Scientist: The target is the DUF3387 domain-containing protein from Candidatus Bathyarchaeota archaeon.
Target sequence: MKTEEAYRELQQIVTEINEIQRRRKELSDRELSIILPLERAFGKSMQIIESAKNLVSELEKENLLFPGWNQKTDAIKRVGLKVRALIRKIRGLTFEDREQLYKEIIDNLTKVG
Starting binder sequence: MTLEEFERFADEVRRMALDLYDEAARDPALGGFLVRQALRLIGKHNRTVARGLPIAEAEDRERRRRAA

Predicted starting complex, target first:
């Protein structure tokens, strides 16, 4: 390996750091709660970002994310139904994959509130 | 590039990655996911420097030997 190859690897790290910081400024915590588990499972795509934005918009418009919702079992279940509807649209997943995604997303949304 | 330039940039990148980790660790909701991203980048930085620094040092010794 030449020094310039290592230098270019360092430049790639800077690019990745800047991208993470950009996303944190441009996407809400609620959106990231959905995006990050989906990207871990499927890789990055604009379809993931748009799906997360649509779900959060729907949840907010229906007032399912009211103050304190994450402390109430029935409210959490209503949010969960919307999350399951999103996951149901994804083809090619096993039952275990779907349950892991559901758990990750709902746990994130509950922590974010 | 010179050894000093490589070392300076490597130090700058390390600081950026550690700052990302610190910021992520303070996020109570998404900290688990964000900390993992920061740790991956810190690990990549450490491996890159471990491979690259000896090469830069060897190139620096060669340049100094030729200049003498």
């Amino acid at each position: 390996m030449k020094t310039e190859e290592a230098y270019r690897e360092l430049q790639q790290i800077v690019t990745e750091i800047n991208e993470i910081q950009r996303r944190r400024k441009e996407l809400s915590d609620r959106e990231l709660s959905i995006i990050l588990p989906l990207e871990r499972a499927f890789g990055k795509s604009m379809q993931i970002i748009e799906s997360a934005k649509n779900l959060v918009s729907e949840l907010e418009k229906e007032n399912l994310l009211f103050p304190g919702w994450n402390q109430k079992t029935d409210a959490i279940k209503r949010v969960g139904l919307k999350v399951r509807a999103l996951i149901r649209k994804i083809r090619g997943l096993t039952f275990e994959d779907r349950e892991q995604l559901y758990k990750e997303i709902i746990d994130n949304l509950t922590k974010v509130g | 590039m010179t050894l000093e330039e490589f070392e300076r940039f490597a130090d700058e990148v390390r600081r950026m990655a550690l700052d990302l980790y610190d910021e992520a660790a303070r996020d109570p909701a998404l900290g688990g996911f964000l900390v993992r991203q920061a740790l991956r980048l810190i690990g990549k930085h450490n491996r890159t420097v471990a491979r690259g620094l000896p090469i830069a040092e060897a190139e620096d010794r060669e340049r100094r030997r030729r200049a003498a």
The structures here are models, and every verdict on binding is a computed score, not a laboratory measurement. The first mutant carries one swap, A10L, in the binder's helix 1. How does it compare with the starting design, our first parent?

Colleague: Computed binding goes down, and by a lot. A10 is only just within reach of the target's L10, while the leucine rests fully against it. Yet across the interface, the binder's A29 loses K111 and V112 on the target, and its L30 loses L32. My inference is that the bulkier side chain doesn't fit without disturbing the rest. The parent stays.

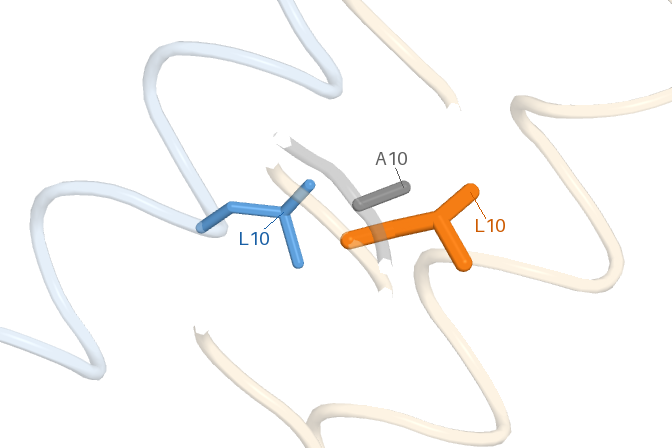
A10L beside target L10, with the old side chain in gray, the new one in orange and the target in blue. Only one of the repeated predictions is pictured each time, with dashes for its possible hydrogen bonds; only those that persist from model to model count as bonds in the text.

Scientist: Next is A56N, near the end of the binder's helix 2. What does asparagine do there?

Colleague: It takes computed binding down. A56 sits at the margin, just grazing target T3, and N56 has no lasting contact at all. Nearby, M1 of the binder lets go of T3 and I55 lets go of K2, though the backbone at G52 gains an H-bond to T3. Perhaps the larger, polar side chain is harder to accommodate at this edge. The parent is unchanged.

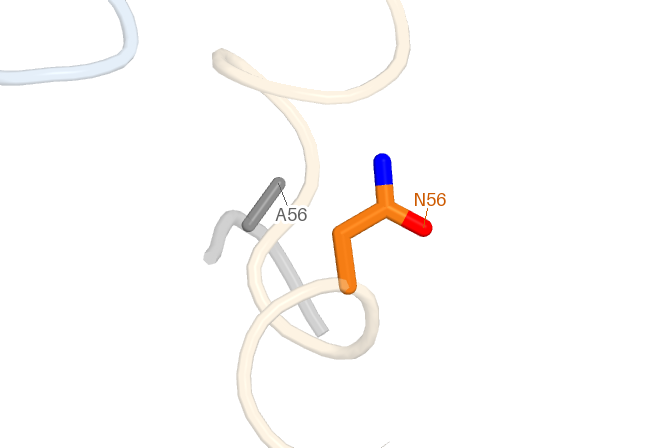
A56N, with the old binder laid onto the new pose and no target residue close enough to be drawn.

Scientist: Now a double mutant: M16R in helix 1 and F33E at the start of helix 2.

Colleague: Computed binding goes up, so this becomes the new parent. M16 lies against V14 and I17 of the target; R16 keeps I17 and adds H-bonds to N18 and Q21. F33 rests on L36 and P37, whereas E33 touches L36 and N108, H-bonds to N108 and forms a salt bridge with target R40. A likely reason is that both new side chains find partners of suitable charge or polarity, but the pair was scored together, so neither swap can claim the gain.

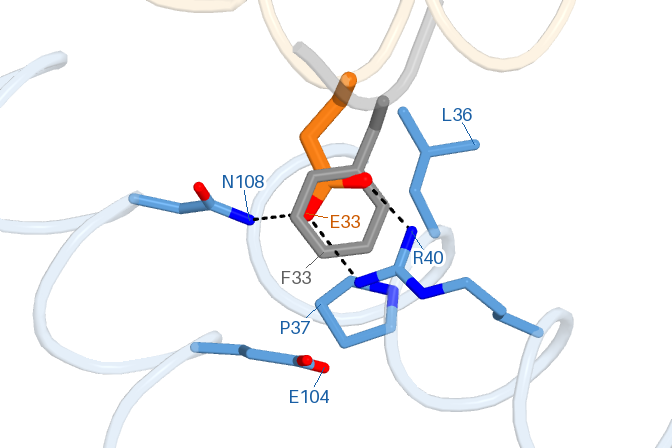
F33E, with target residues L36, P37, R40, E104 and N108.

Scientist: Position 56 again, on this parent: A56K. Does a long, charged side chain fare differently from asparagine?

Colleague: No, computed binding goes down here too. K56 still touches target T3, as A56 does, but neighbors suffer: the binder's M1 and F6 both come away from T3, and M1 loses its backbone H-bond to E4. It seems the extra bulk displaces useful contacts without adding any. The parent remains.

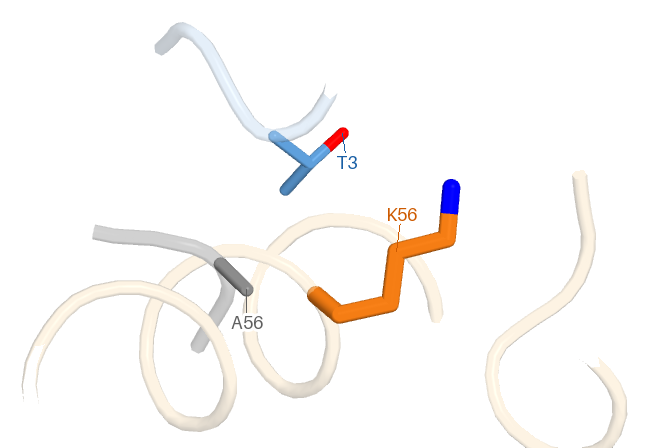
A56K, with target residue T3.

Scientist: The next mutant has E33A and Q37E, one turn apart in helix 2. One swap removes a negative charge and the other adds one.

Colleague: Computed binding stays about level. A33 keeps L36 but gives up N108 and the salt bridge with target R40. E37 still leans on I20 and gains salt bridges with R23 and K44 of the target, though it also sits near E39, another negative charge. The gains and losses may offset each other; the pair can't tell us what either swap does alone. We keep the parent.

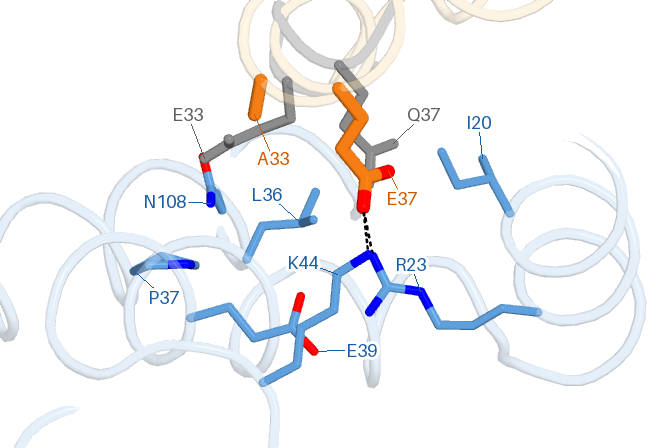
Q37E and E33A, with target residues I20, R23, L36, P37, E39, K44 and N108.

Scientist: Then L34F, a single swap beside E33 in helix 2.

Colleague: Up goes computed binding, and the mutant becomes the parent. L34 touches only R24 of the target. F34 keeps R24 and also reaches L32 and L36. The larger aromatic side chain probably covers more of that oily surface, and with just one swap, the credit belongs to it.

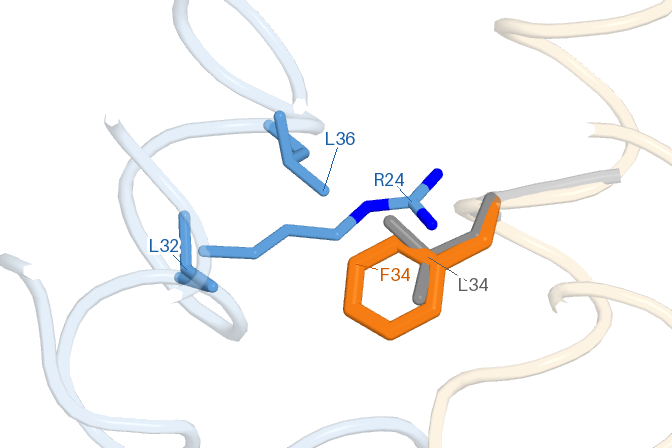
L34F, with target residues R24, L32 and L36.

Scientist: A triple mutant now: A29M and L30R in the loop between the helices, plus E33Y just after it.

Colleague: Computed binding falls a long way. M29 touches V112, just as A29 does. R30 has no steady contact, where L30 meets D29, L32, N108 and V112. Y33 keeps L36 but loses N108 and the salt bridge with target R40. Trading an oily side chain for a charged one at 30 probably hurts, but three swaps together can't prove it. The parent holds.

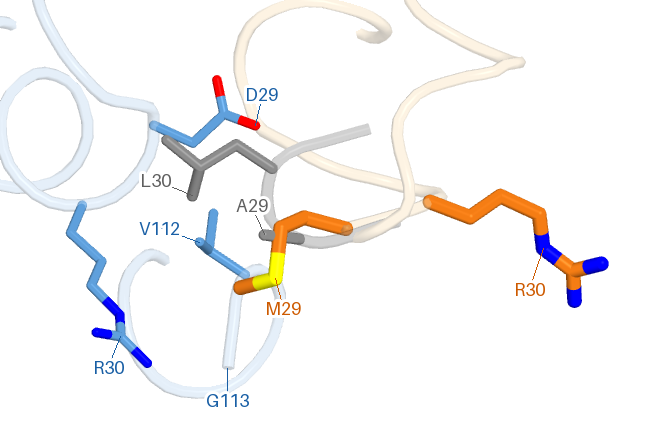
L30R and A29M, with the old binder laid onto the new pose and target residues D29, R30, V112 and G113.

Scientist: What about three gentler swaps: R16K in helix 1, with G52A and I55V in helix 2?

Colleague: Computed binding is about the same. K16 gives up I17 and the H-bonds to N18 and Q21, and rests on V14 instead. A52 lies at the fringe near M1 and A6 of the target, and V55 trades K2 for M1. These swaps largely preserve charge or oiliness, which may be why so little changes. The parent stays put.

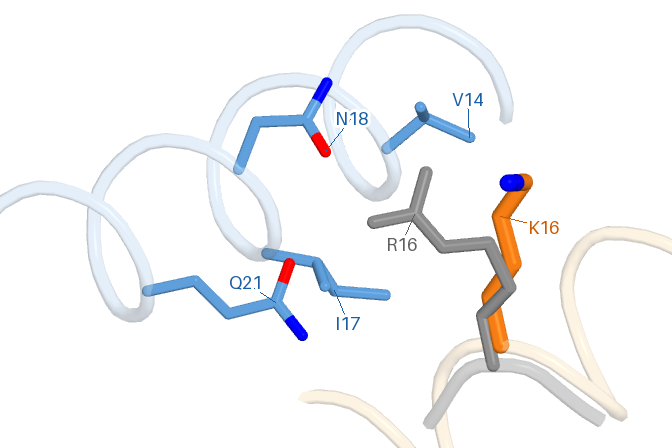
R16K, with target residues V14, I17, N18 and Q21.

Scientist: Another triple: F9Y in helix 1, with L41F and K44L in the middle of helix 2.

Colleague: Computed binding goes down. Y9 keeps all of F9's partners, Y7, L10 and Q11. F41 holds on to I13, E16 and I17 and adds I20. L44 still touches I13 but can't keep K44's salt bridge with target E16. Losing that charge pair is a plausible cost, though the set doesn't isolate it. No new parent.

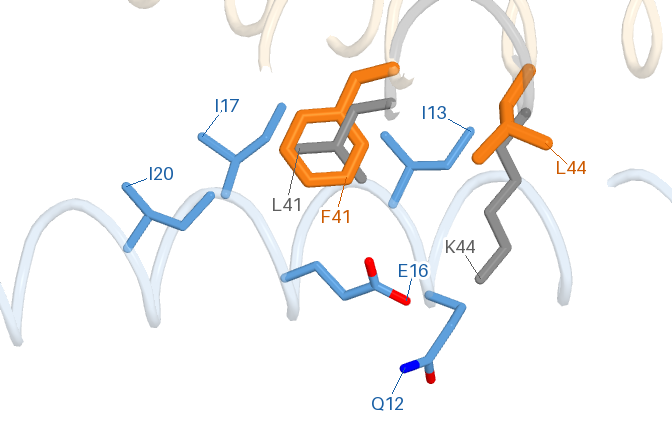
L41F and K44L, with target residues Q12, I13, E16, I17 and I20.

Scientist: Next, A17T and A25V in helix 1, together with T48I in helix 2.

Colleague: This mutant takes computed binding up and becomes the parent. T48 touches A6, E9 and L10 and H-bonds to E9. I48 gives up that H-bond, keeps all three neighbors and adds I13. T17 only skims I13 and I17, and V25 touches nothing on the target. An oily side chain at 48 suits L10 and I13, so T48I is the likeliest contributor, but it wasn't scored alone.

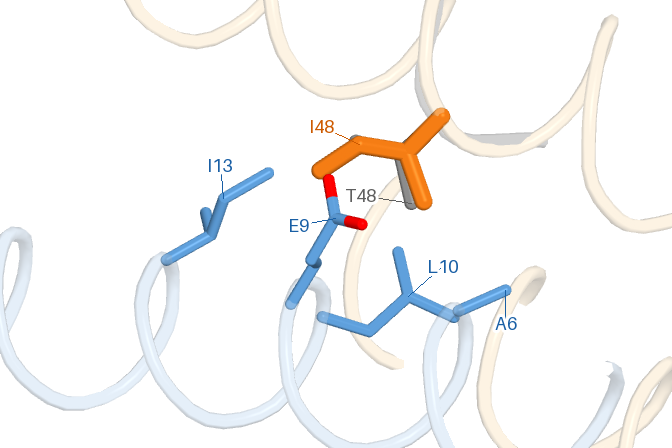
T48I, with target residues A6, E9, L10 and I13.

Scientist: Now F9V in helix 1 with L30Q in the loop.

Colleague: Computed binding drops sharply. V9 keeps Y7 and L10 but no longer reaches Q11. Q30 actually picks up H-bonds, to S33 and to the backbone of D29, and touches L32 and L36, but it loses N108 and V112. E33 loses N108 as well. New H-bonds evidently don't rescue this mutant; less oily contact at both positions may be why. The parent is kept.

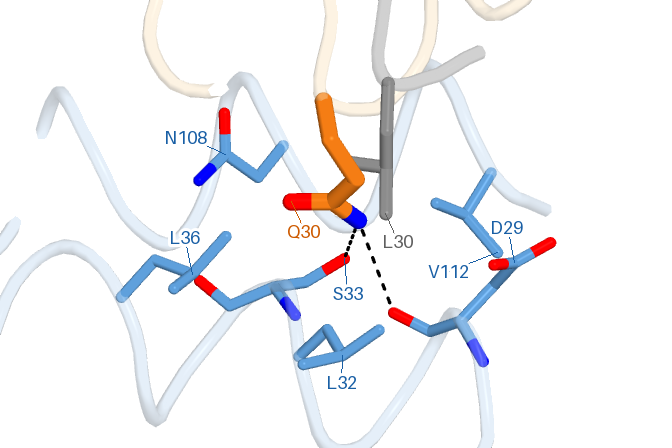
L30Q, with target residues D29, L32, S33, L36, N108 and V112.

Scientist: And F34D with I48N, both in helix 2?

Colleague: Far down in computed binding. D34 makes a salt bridge with target R24 but abandons L32 and L36. N48 hovers at the edge of E9, L10 and I13, where I48 sits firmly against them and A6. Polar side chains look like poor replacements in these oily spots, though the two losses can't be separated. The same parent goes forward.

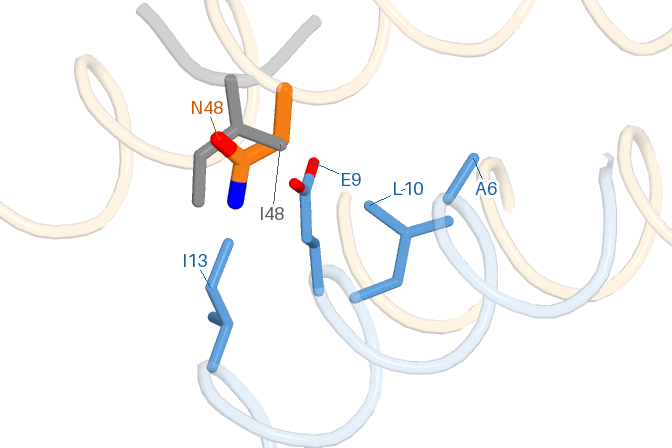
I48N, with target residues A6, E9, L10 and I13.

Scientist: F34E, then, on its own. Can a longer acid do better?

Colleague: It can't: computed binding again goes far down, this time from a single swap. E34 touches L36 but loses R24 and L32. The binder's E23 picks up a salt bridge with R24, while A29 slips off V112. A charged side chain probably can't replace the ring's oily contact. The parent is as before.

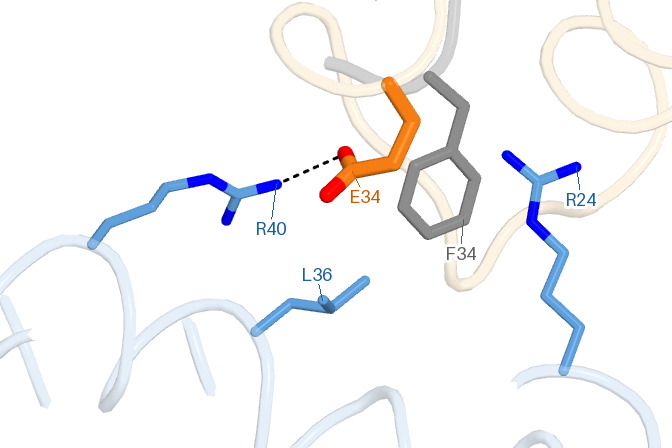
F34E, with the old binder laid onto the new pose and target residues R24, L36 and R40.

Scientist: Back to the loop with a single swap, L30M.

Colleague: Computed binding barely moves. M30 keeps D29 and V112, gains L32 and loses N108. Both side chains are oily and similar in size, which fits the even result. The parent isn't replaced.

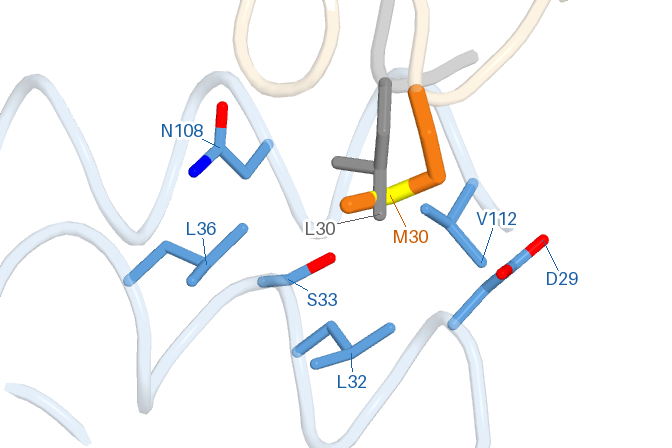
L30M, with target residues D29, L32, S33, L36, N108 and V112.

Scientist: How about R51E, a full charge reversal in helix 2?

Colleague: Computed binding holds about steady. R51 has a salt bridge with target E9; E51 loses it and leans on M1 of the target instead. So that salt bridge seems to count for little in the prediction, and the contacts alone don't explain why. We stay with the parent.

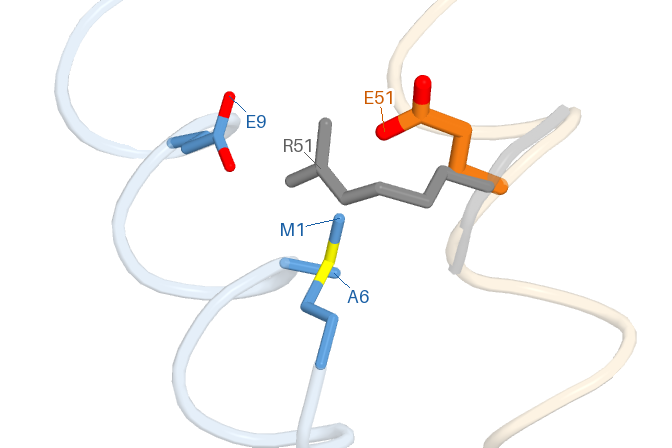
R51E, with target residues M1, A6 and E9.

Scientist: A triple in helix 2: F34I, R36Q and E59D.

Colleague: Computed binding goes far down. I34 touches I20 and R24 but misses L32 and L36. Q36 moves to the fringe of target R40, where R36 rests against it despite the matching charges. D59 is one carbon shorter than E59 and loses the H-bond to T3. Isoleucine's smaller size may leave the site at 34 underfilled, though the other swaps could share the blame. The parent survives.

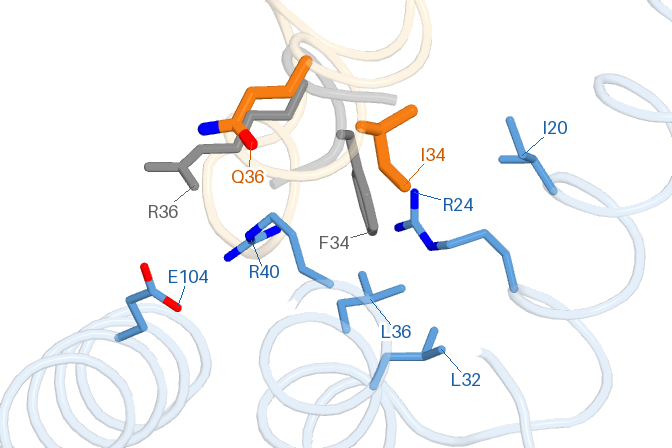
F34I and R36Q, with target residues I20, R24, L32, L36, R40 and E104.

Scientist: Then F34L by itself, which restores the original residue.

Colleague: Computed binding falls heavily. L34 is left with R24 alone, without L32 and L36. L30 also loses N108, and Q37 loses its H-bond to R24. Leucine is oily too, so oiliness alone seems not to be enough; the size of the aromatic ring probably matters. The parent keeps F34.

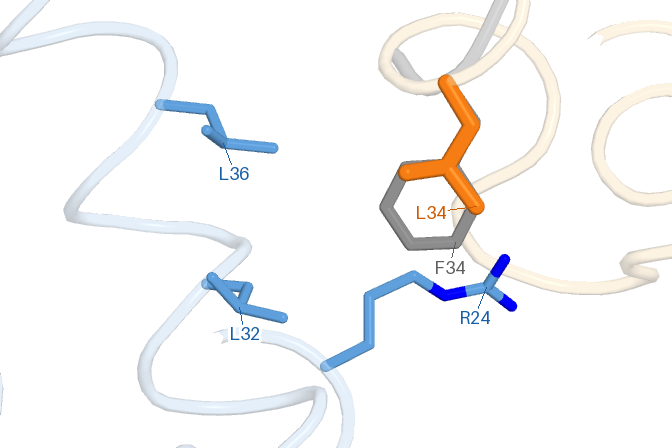
F34L, with target residues R24, L32 and L36.

Scientist: Now L30A in the loop, with L41K and E59D in helix 2.

Colleague: Computed binding is far lower. A30 is left at the edge of V112, without D29 or N108. K41 gains a salt bridge with target E16 and touches I20, but loses I17, and the binder's own R40 loses its salt bridge with E16. D59 keeps the H-bond to T3 this time. The small alanine probably leaves too little contact at 30, but the trio doesn't settle it. No change of parent.

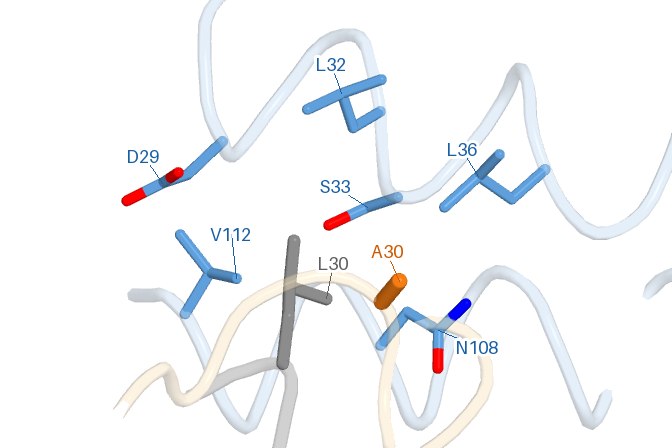
L30A, with target residues D29, L32, S33, L36, N108 and V112.

Scientist: One more triple: F6R and R16L in helix 1, and I48V in helix 2.

Colleague: Computed binding goes down. R6 keeps T3 but loses A6 and L10. L16 only skims V14 and I17, without R16's H-bonds to N18 and Q21. V48 keeps A6, E9 and L10 but not I13. Each swap gives up contact, a reasonable explanation for the set as a whole. The parent stands.

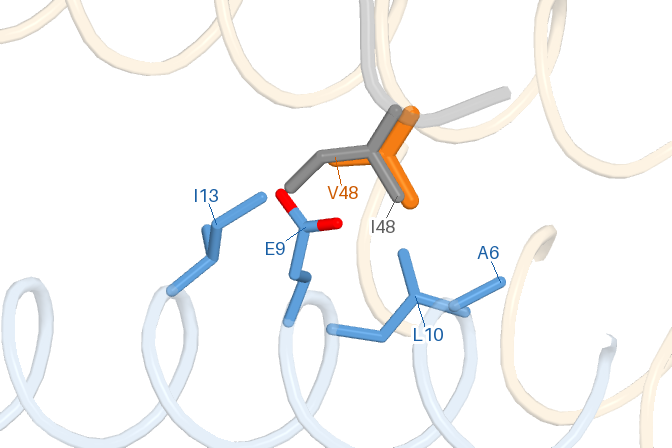
I48V, with target residues A6, E9, L10 and I13.

Scientist: So which design finishes as the best?

Colleague: The parent that came from the A17T, A25V and T48I mutant. It also carries M16R, F33E and L34F, and its computed binding is far above the starting design's.
Final binder sequence: MTLEEFERFADEVRRRTLDLYDEAVRDPALGGEFVRQALRLIGKHNRIVARGLPIAEAEDRERRRRAA

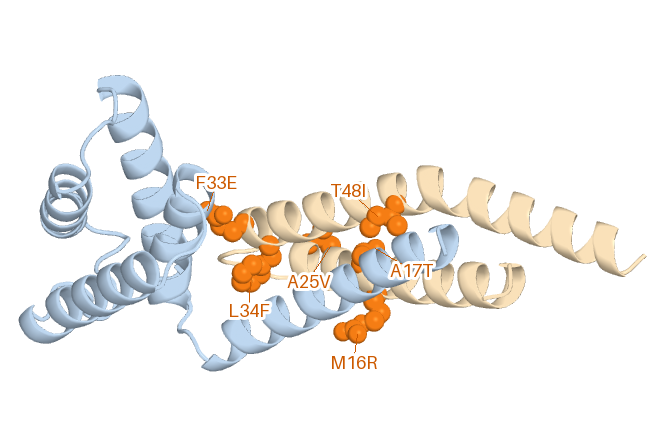
The whole final complex, with the target in pale blue, the binder in pale orange and the side chains that differ from the start as orange spheres.

Scientist: What does this target want from a binder, then?

Colleague: The predictions favor an oily core with polar partners around it. The clearest position is 34, which wants phenylalanine against R24, L32 and L36: leucine and glutamate each fail there alone, and isoleucine and aspartate appear only in losing combinations. Position 30 wants a sizable oily side chain near V112. Methionine matches leucine, while arginine, glutamine and alanine all sit in mutants that fall far, though never alone.

At 48, isoleucine against L10 and I13 looks best, with less certainty because its neighbors changed too. F6 and F9 supply more oily contact around L10, and their replacements appear only in losing sets.

For the polar partners, R16 faces N18 and Q21, and K44 pairs with E16. Lysine at 16 is tolerated in a mixed set, and leucine at 16 and at 44 turns up in losing ones. E33 pairs with R40, but alanine there, alongside Q37E, costs nothing overall, so that charge isn't shown to be essential. Nor is the salt bridge from R51.

What to avoid is bulk at 10 and 56, where alanine beats every single swap tried, and charge at 34. A new H-bond or salt bridge is also a poor trade for lost oily contact: Q30 and D34 both gain polar partners, and both belong to mutants predicted to bind far worse.